Researcher: What surface does this minibinder cover on its target, an NmrA-like domain-containing protein from Bacillota?

The target sequence: MYVITGATSRTGSVVANYLIEKGEPVRVLGRNAERLATFAKKGADVFVAEPADQAALTKAFAGAKAVYVMLQPNYIATSNDFRAFQDRNMDAIMPALEKAKVKYAVSLSSWGADQPEGTGPVAGLHRLEQRLNRIVGLNVLHIRPGYFMENTLSQVDTILARNTAAGPFSHNVKFPFIATRDVGLAAGEALLKLDFQGKQIRELHGNQDLTMLEIAAIIGEAIQYPGLTYVQDSKERSRQDLLDLNFSEHIIQLILEVADAMNAGHIQMLEPRSADNSTPISYERFVSETLLPLYKLKKQ

The starting binder: MNEKLKKVVSAALSDVGDLDLNRDEDVDEVLDEAESEEEIDEFLDLLEASKLFASMYEGEGGEDVEIYQEAIDYLEENR

The predicted pose of the binder on its target:
Amino acid sequence: MYVITGATSRTGSVVANYLIEKGEPVRVLGRNAERLATFAKKGADVFVAEPADQAALTKAFAGAKAVYVMLQPNYIATSNDFRAFQDRNMDAIMPALEKAKVKYAVSLSSWGADQPEGTGPVAGLHRLEQRLNRIVGLNVLHIRPGYFMENTLSQVDTILARNTAAGPFSHNVKFPFIATRDVGLAAGEALLKLDFQGKQIRELHGNQDLTMLEIAAIIGEAIQYPGLTYVQDSKERSRQDLLDLNFSEHIIQLILEVADAMNAGHIQMLEPRSADNSTPISYERFVSETLLPLYKLKKQ
Amino acid sequence: MNEKLKKVVSAALSDVGDLDLNRDEDVDEVLDEAESEEEIDEFLDLLEASKLFASMYEGEGGEDVEIYQEAIDYLEENR
Repeated sequence: MYVITGATSRTGSVVANYLIEKGEPVRVLGRNAERLATFAKKGADVFVAEPADQAALTKAFAGAKAVYVMLQPNYIATSNDFRAFQDRNMDAIMPALEKAKVKYAVSLSSWGADQPEGTGPVAGLHRLEQRLNRIVGLNVLHIRPGYFMENTLSQVDTILARNTAAGPFSHNVKFPFIATRDVGLAAGEALLKLDFQGKQIRELHGNQDLTMLEIAAIIGEAIQYPGLTYVQDSKERSRQDLLDLNFSEHIIQLILEVADAMNAGHIQMLEPRSADNSTPISYERFVSETLLPLYKLKKQ
Repeated sequence: MNEKLKKVVSAALSDVGDLDLNRDEDVDEVLDEAESEEEIDEFLDLLEASKLFASMYEGEGGEDVEIYQEAIDYLEENR
């Protein structure tokens, strides 16, 4: 039986559905039974557990062939200790994997997880990798995807409000853009094959390396606004906007830190782009299938 | 917002951020402790901030965005 943590997330749901469609026994873990019901209808075993509940996770992992490990995000805008939440989740997952004697895991990591600090929220994924690597007898594959295309869906509101895309990222630095569907399919394939041993890393570069200006041009073409551009907001503007929206100074610092790290290349892919680490969903396809319908809905 | 309500709100945001949507009790506790529409609006603003934070990294329709939206909807229906 495969055990999928974060089964209701964008990547976890793809992993679960992939393995179910392959006829594999699947246990889905999540925080909300109603969100898991769709998997139950497909024959998955449903296990409701909070991400920090070590005893529940130990039960959920018992007899698992392999586990998909996803660190639950801490999106509390008023938090004064983002790291404490991530560490609490890891303090539950790691002993549960050990006690259940899990032999195989695929983890959702990130580009930049090679860096121990200076990466905002990505520093928690560095710690996730380090802690999983210390589990004796665990074969683990860390998937390090690039920048999620889904992160650009927030630009729909920005475009409607400002007639431009905008954010803290540089206008002309290339990021490796990947759709979460491609991340989940790669993770599902790795879980099905279990052809990794020891502690392994796989970068997923996505379809293209794109700048924010190129992103804006692609969106603009799709929404019939060919003059659409991108403005890099100053740190001062970004800080003040987030303060006005009730973000804590701590969270603001993390948001600006990860943007700085990406702009400066502190977060970067370590391998060159190749056929093996590229994925099929282009940003144009993502915009056509996902962003444009959202834009049309919100414009009404 | 007074110090007692701040603690209740902080606990509620922590529980929503820990992704426990089955605990409408936490929103109810804020509603029970709040003494004005303004204090409820302040809590709503904090839920909206956390929803925005999630949307920066998951986008619209992401799980955490939906979780915060459900807490917001419950608050609006019960305030």

Modeller: It covers loops and helices bearing aromatic and aliphatic side chains, along with several arginines. All structures and outcomes here are computed predictions about the interface, not measurements. Each variant changes the template, meaning the best binder so far.

Researcher: What is expected from glutamate 63 to serine with glutamate 70 to tryptophan?

Modeller: Binding is likely comparable to the template's. Salt bridges to target Arg31 and Arg35 disappear, and Trp70 finds no steady partner. The pose shifts and binder Glu58 gains a salt bridge to target Arg10, which may compensate. Neither change is kept.

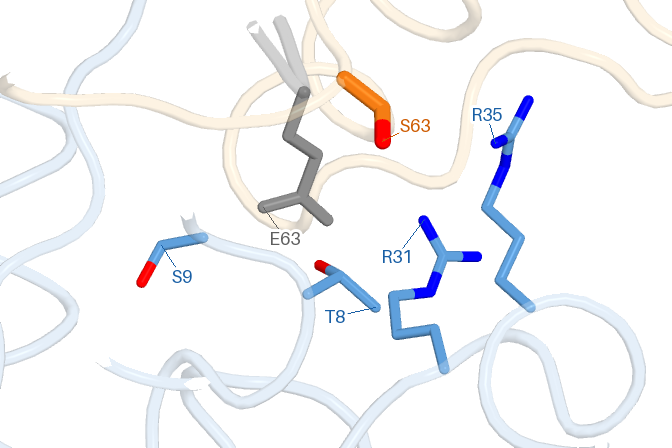
Glutamate 63 to serine near target Thr8, Arg31 and Arg35, with the old side chain gray, the new orange and target residues blue. The close-ups each come from a single predicted structure, whose polar contacts are dashed; the description keeps to bonds found in a majority of the models.

Researcher: Is glutamate 58 to proline harmful or helpful?

Modeller: Harmful, by prediction. Binder Glu58 lies against target Tyr75 and makes a backbone hydrogen bond to target Arg10, whereas proline only grazes target Asn151. Binder Glu60 also loses its links to target Arg10, Leu294 and Lys298, so proline's rigidity may disturb this whole stretch.

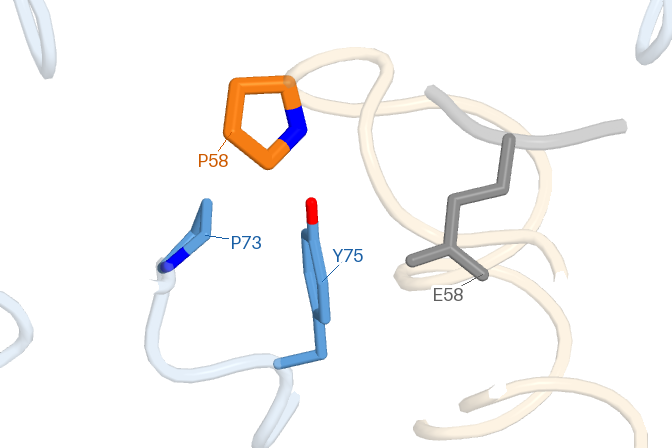
Glutamate 58 to proline near target Pro73 and Tyr75, with the old binder overlaid on the new pose.

Researcher: Would tyrosine 57 to leucine with glutamate 63 to alanine be preferred over the template?

Modeller: No, the template is predicted to bind better. Leucine still meets target Tyr75, but alanine gives up the hydrogen bond to target Thr8 and the salt bridge to target Arg31. Serine also loses those without an overall cost in its variant, so the blame is unclear.

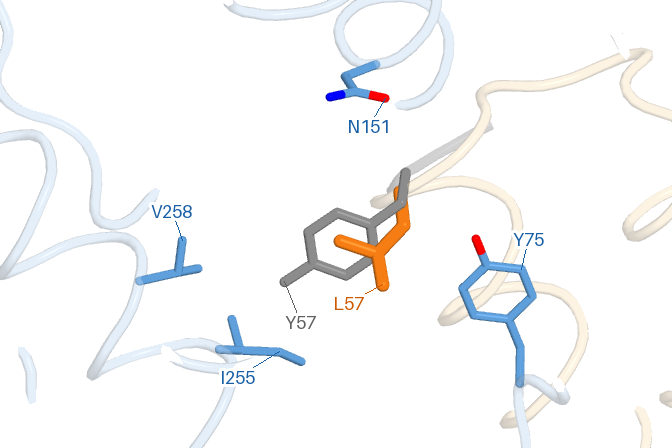
Tyrosine 57 to leucine near target Tyr75, Asn151, Ile255 and Val258.

Researcher: How does serine 50 to methionine rate for affinity?

Modeller: Strongly negative, most likely. Binder Ser50 hydrogen bonds to the backbone of target Ala77. Methionine instead presses against target Tyr75, Ile76 and Ala77, and the pose moves, suggesting that this spot suits a small polar group.

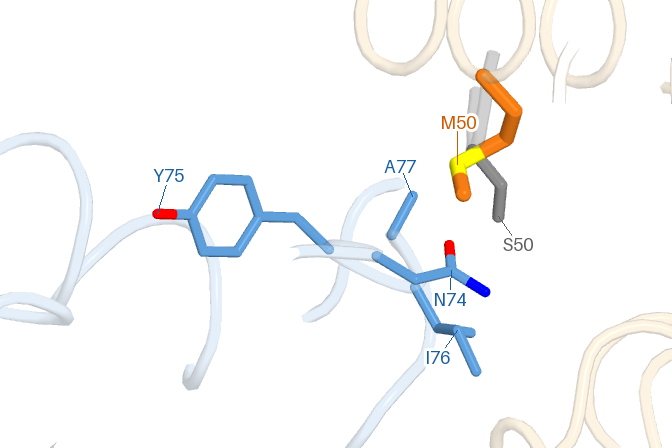
Serine 50 to methionine beside target Tyr75, Ile76 and Ala77.

Researcher: Does tyrosine 57 to leucine with glutamate 58 to proline give the target a stronger partner?

Modeller: No, a much weaker one is predicted. In a shifted pose, Leu57 keeps target Tyr75 and Pro58 reaches target Tyr147 and Val258, but binder positions 58 and 60 lose their backbone hydrogen bonds to target Arg10. The pair fares worse than proline alone, so leucine apparently adds to the damage here.

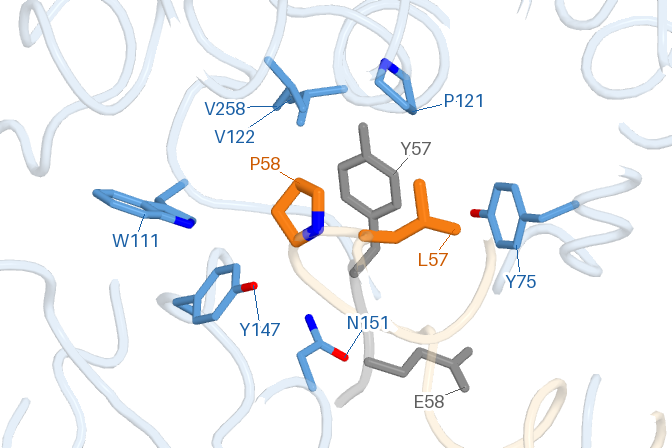
Tyrosine 57 to leucine and glutamate 58 to proline near target Tyr75, Tyr147 and Asn151, with the old binder overlaid on the new pose.

Researcher: Is binding preserved, improved or reduced after phenylalanine 53 to isoleucine?

Modeller: Greatly reduced, in the prediction. The ring nestles among target Tyr75, Ile76, Ala77, Phe82, Phe247, Ile251 and Ile255. With isoleucine the binder cannot be placed reliably, perhaps because a smaller, branched side chain cannot fill that hydrophobic pocket.

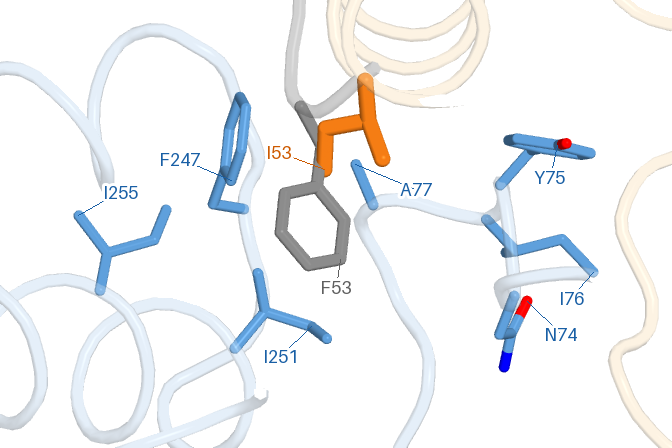
Phenylalanine 53 to isoleucine among target Tyr75, Ile76, Phe247, Ile251 and Ile255.

Researcher: What is the expected outcome of leucine 19 to tryptophan?

Modeller: Likely comparable binding, so the template stays. Leucine rests against target Arg31, while tryptophan only brushes it, and the extra bulk seems to add little.

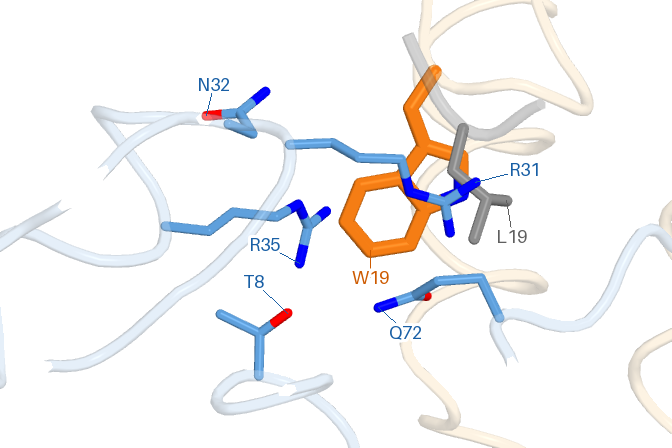
Leucine 19 to tryptophan near target Arg31, Asn32 and Arg35.

Researcher: Does aspartate 20 to lysine with tyrosine 57 to isoleucine help or harm?

Modeller: Neither; the pair is computed as roughly neutral and is not kept. Position 20 goes from no steady contact to skimming target Glu50. Isoleucine maintains the contact with target Tyr75, so a ring at binder position 57 seems dispensable here.

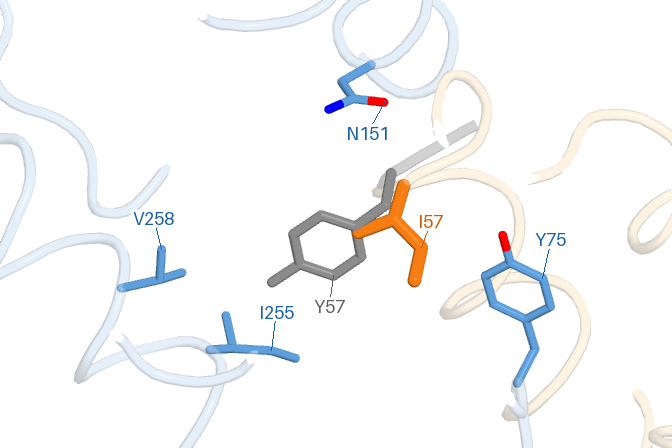
Tyrosine 57 to isoleucine near target Tyr75, Ile255 and Val258.

Researcher: Would asparagine 22 to aspartate be preferred?

Modeller: No, neither version is predicted to bind better, and the template stands. Neither side chain steadily engages the target.

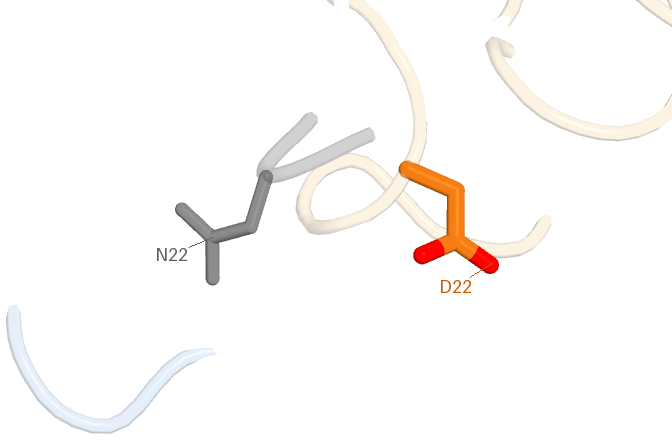
Asparagine 22 to aspartate, with the old binder overlaid on the new pose and no target residue nearby.

Researcher: Is glutamate 60 to lysine with tyrosine 68 to phenylalanine positive, negative or null for affinity?

Modeller: Positive, most likely, and both changes enter the template. Position 60 leaves target Arg10, Leu294 and Lys298 for target Met70. Phe68 lacks the hydroxyl that bonds to the backbone of target Tyr75, but binder Ser50 gains a bond there, and binder Asp18 switches its salt bridge from target Arg88 to Arg31. The gain may reflect this rearrangement; neither change can be credited alone.

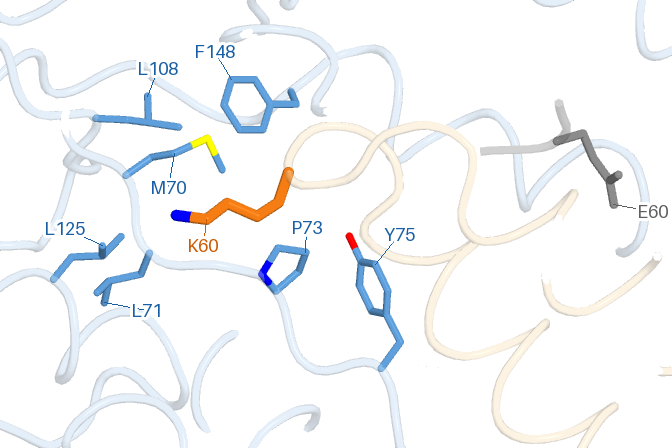
Glutamate 60 to lysine near target Met70, Tyr75 and Phe148, with the old binder overlaid on the new pose.

Researcher: Does leucine 19 to glutamate make a stronger partner than this new template?

Modeller: No, an equivalent one is expected, so leucine stays. Leucine now only grazes target Asn32. Glutamate adds a hydrogen bond to target Thr8 and a backbone one to Asn32, possibly offset by the cost of shedding water.

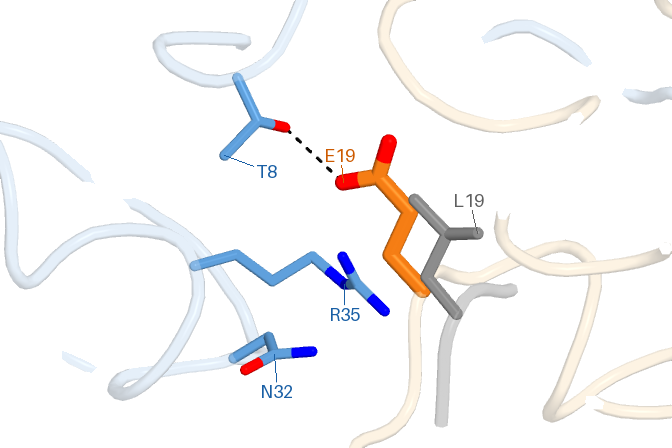
Leucine 19 to glutamate near target Thr8, Asn32 and Arg35.

Researcher: What happens to binding after alanine 12 to methionine with aspartate 26 to tyrosine?

Modeller: It is predicted to improve, and both changes are carried forward. Neither position steadily touches the target before or after, yet binder Ser14 and Val16 gain backbone hydrogen bonds to target Asn74. The effect looks indirect, and the contacts don't reveal which change matters.

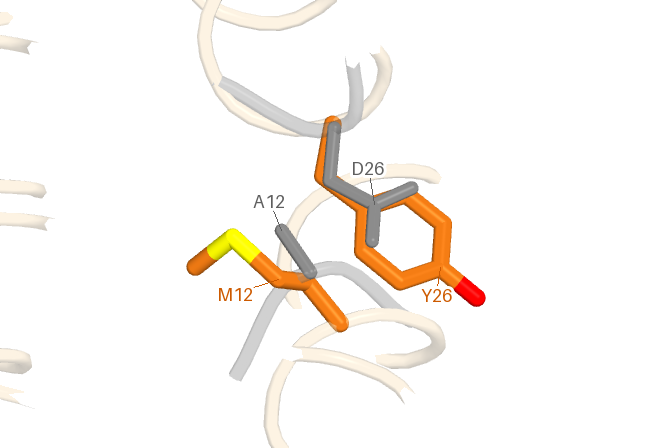
Alanine 12 to methionine and aspartate 26 to tyrosine, with no target residue nearby.

Researcher: What is expected from leucine 21 to asparagine?

Modeller: Likely improved binding, and this variant becomes the template. Leucine leans on target Arg31 and Asn32, whereas asparagine hydrogen bonds to the backbone of the first and to the second. An amide seems to match this polar loop better.

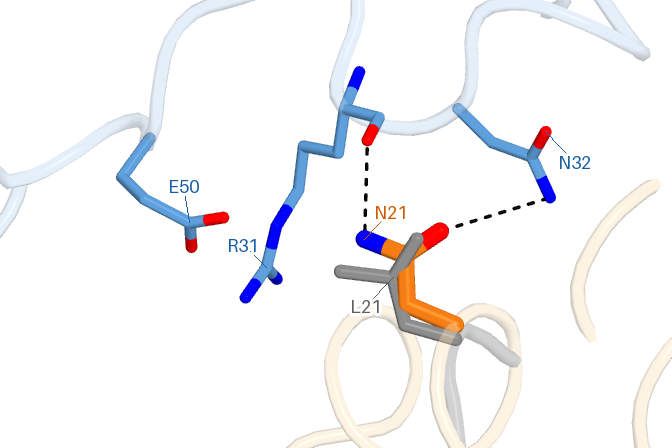
Leucine 21 to asparagine near target Arg31, Asn32 and Glu50.

Researcher: Is serine 50 to valine helpful or harmful?

Modeller: Harmful, as modelled, so serine stays. Valine touches target Ile76 and Ala77 but loses the hydrogen bond to the latter's backbone. Since methionine also does poorly, the missing hydroxyl is a plausible shared cause.

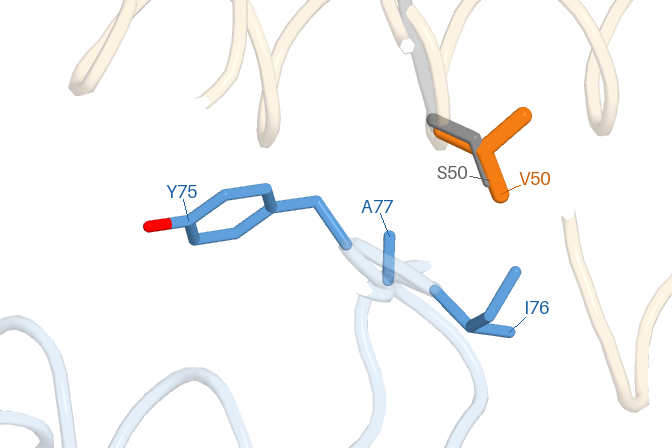
Serine 50 to valine beside target Tyr75, Ile76 and Ala77.

Researcher: Which design is best overall?

Modeller: The one carrying Met12, Asn21, Tyr26, Lys60 and Phe68, predicted to bind far better than the start, with a confidently modelled interface: MNEKLKKVVSAMLSDVGDLDNNRDEYVDEVLDEAESEEEIDEFLDLLEASKLFASMYEGKGGEDVEIFQEAIDYLEENR

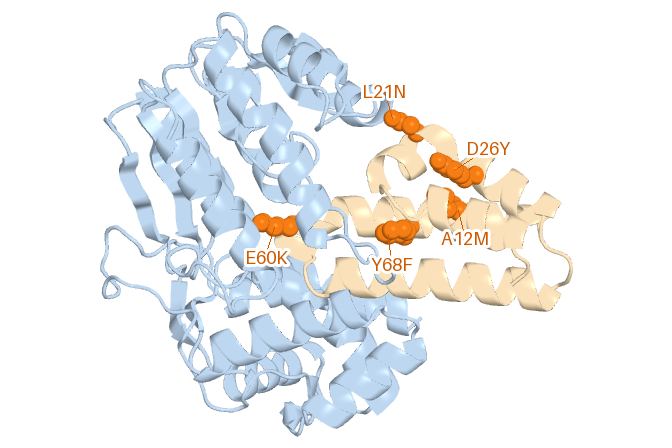
The final complex, with the target pale blue, the binder pale orange and side chains that differ from the start as orange spheres.

Researcher: What does this target want from a binder?

Modeller: The predictions favor aromatic Phe53 in the target's hydrophobic pocket, small polar Ser50 bonding to the backbone of target Ala77, and an amide at binder position 21 beside target Arg31 and Asn32. They also favor keeping binder Glu58, which in the final design engages target Arg10 and Asn151. Binder Lys60 with Phe68, and Met12 with Tyr26, are supported only as pairs, while positions 19 and 22 tolerate the changes tried. The predictions argue against isoleucine at 53, hydrophobic replacements at 50 and proline at 58, especially alongside leucine at 57.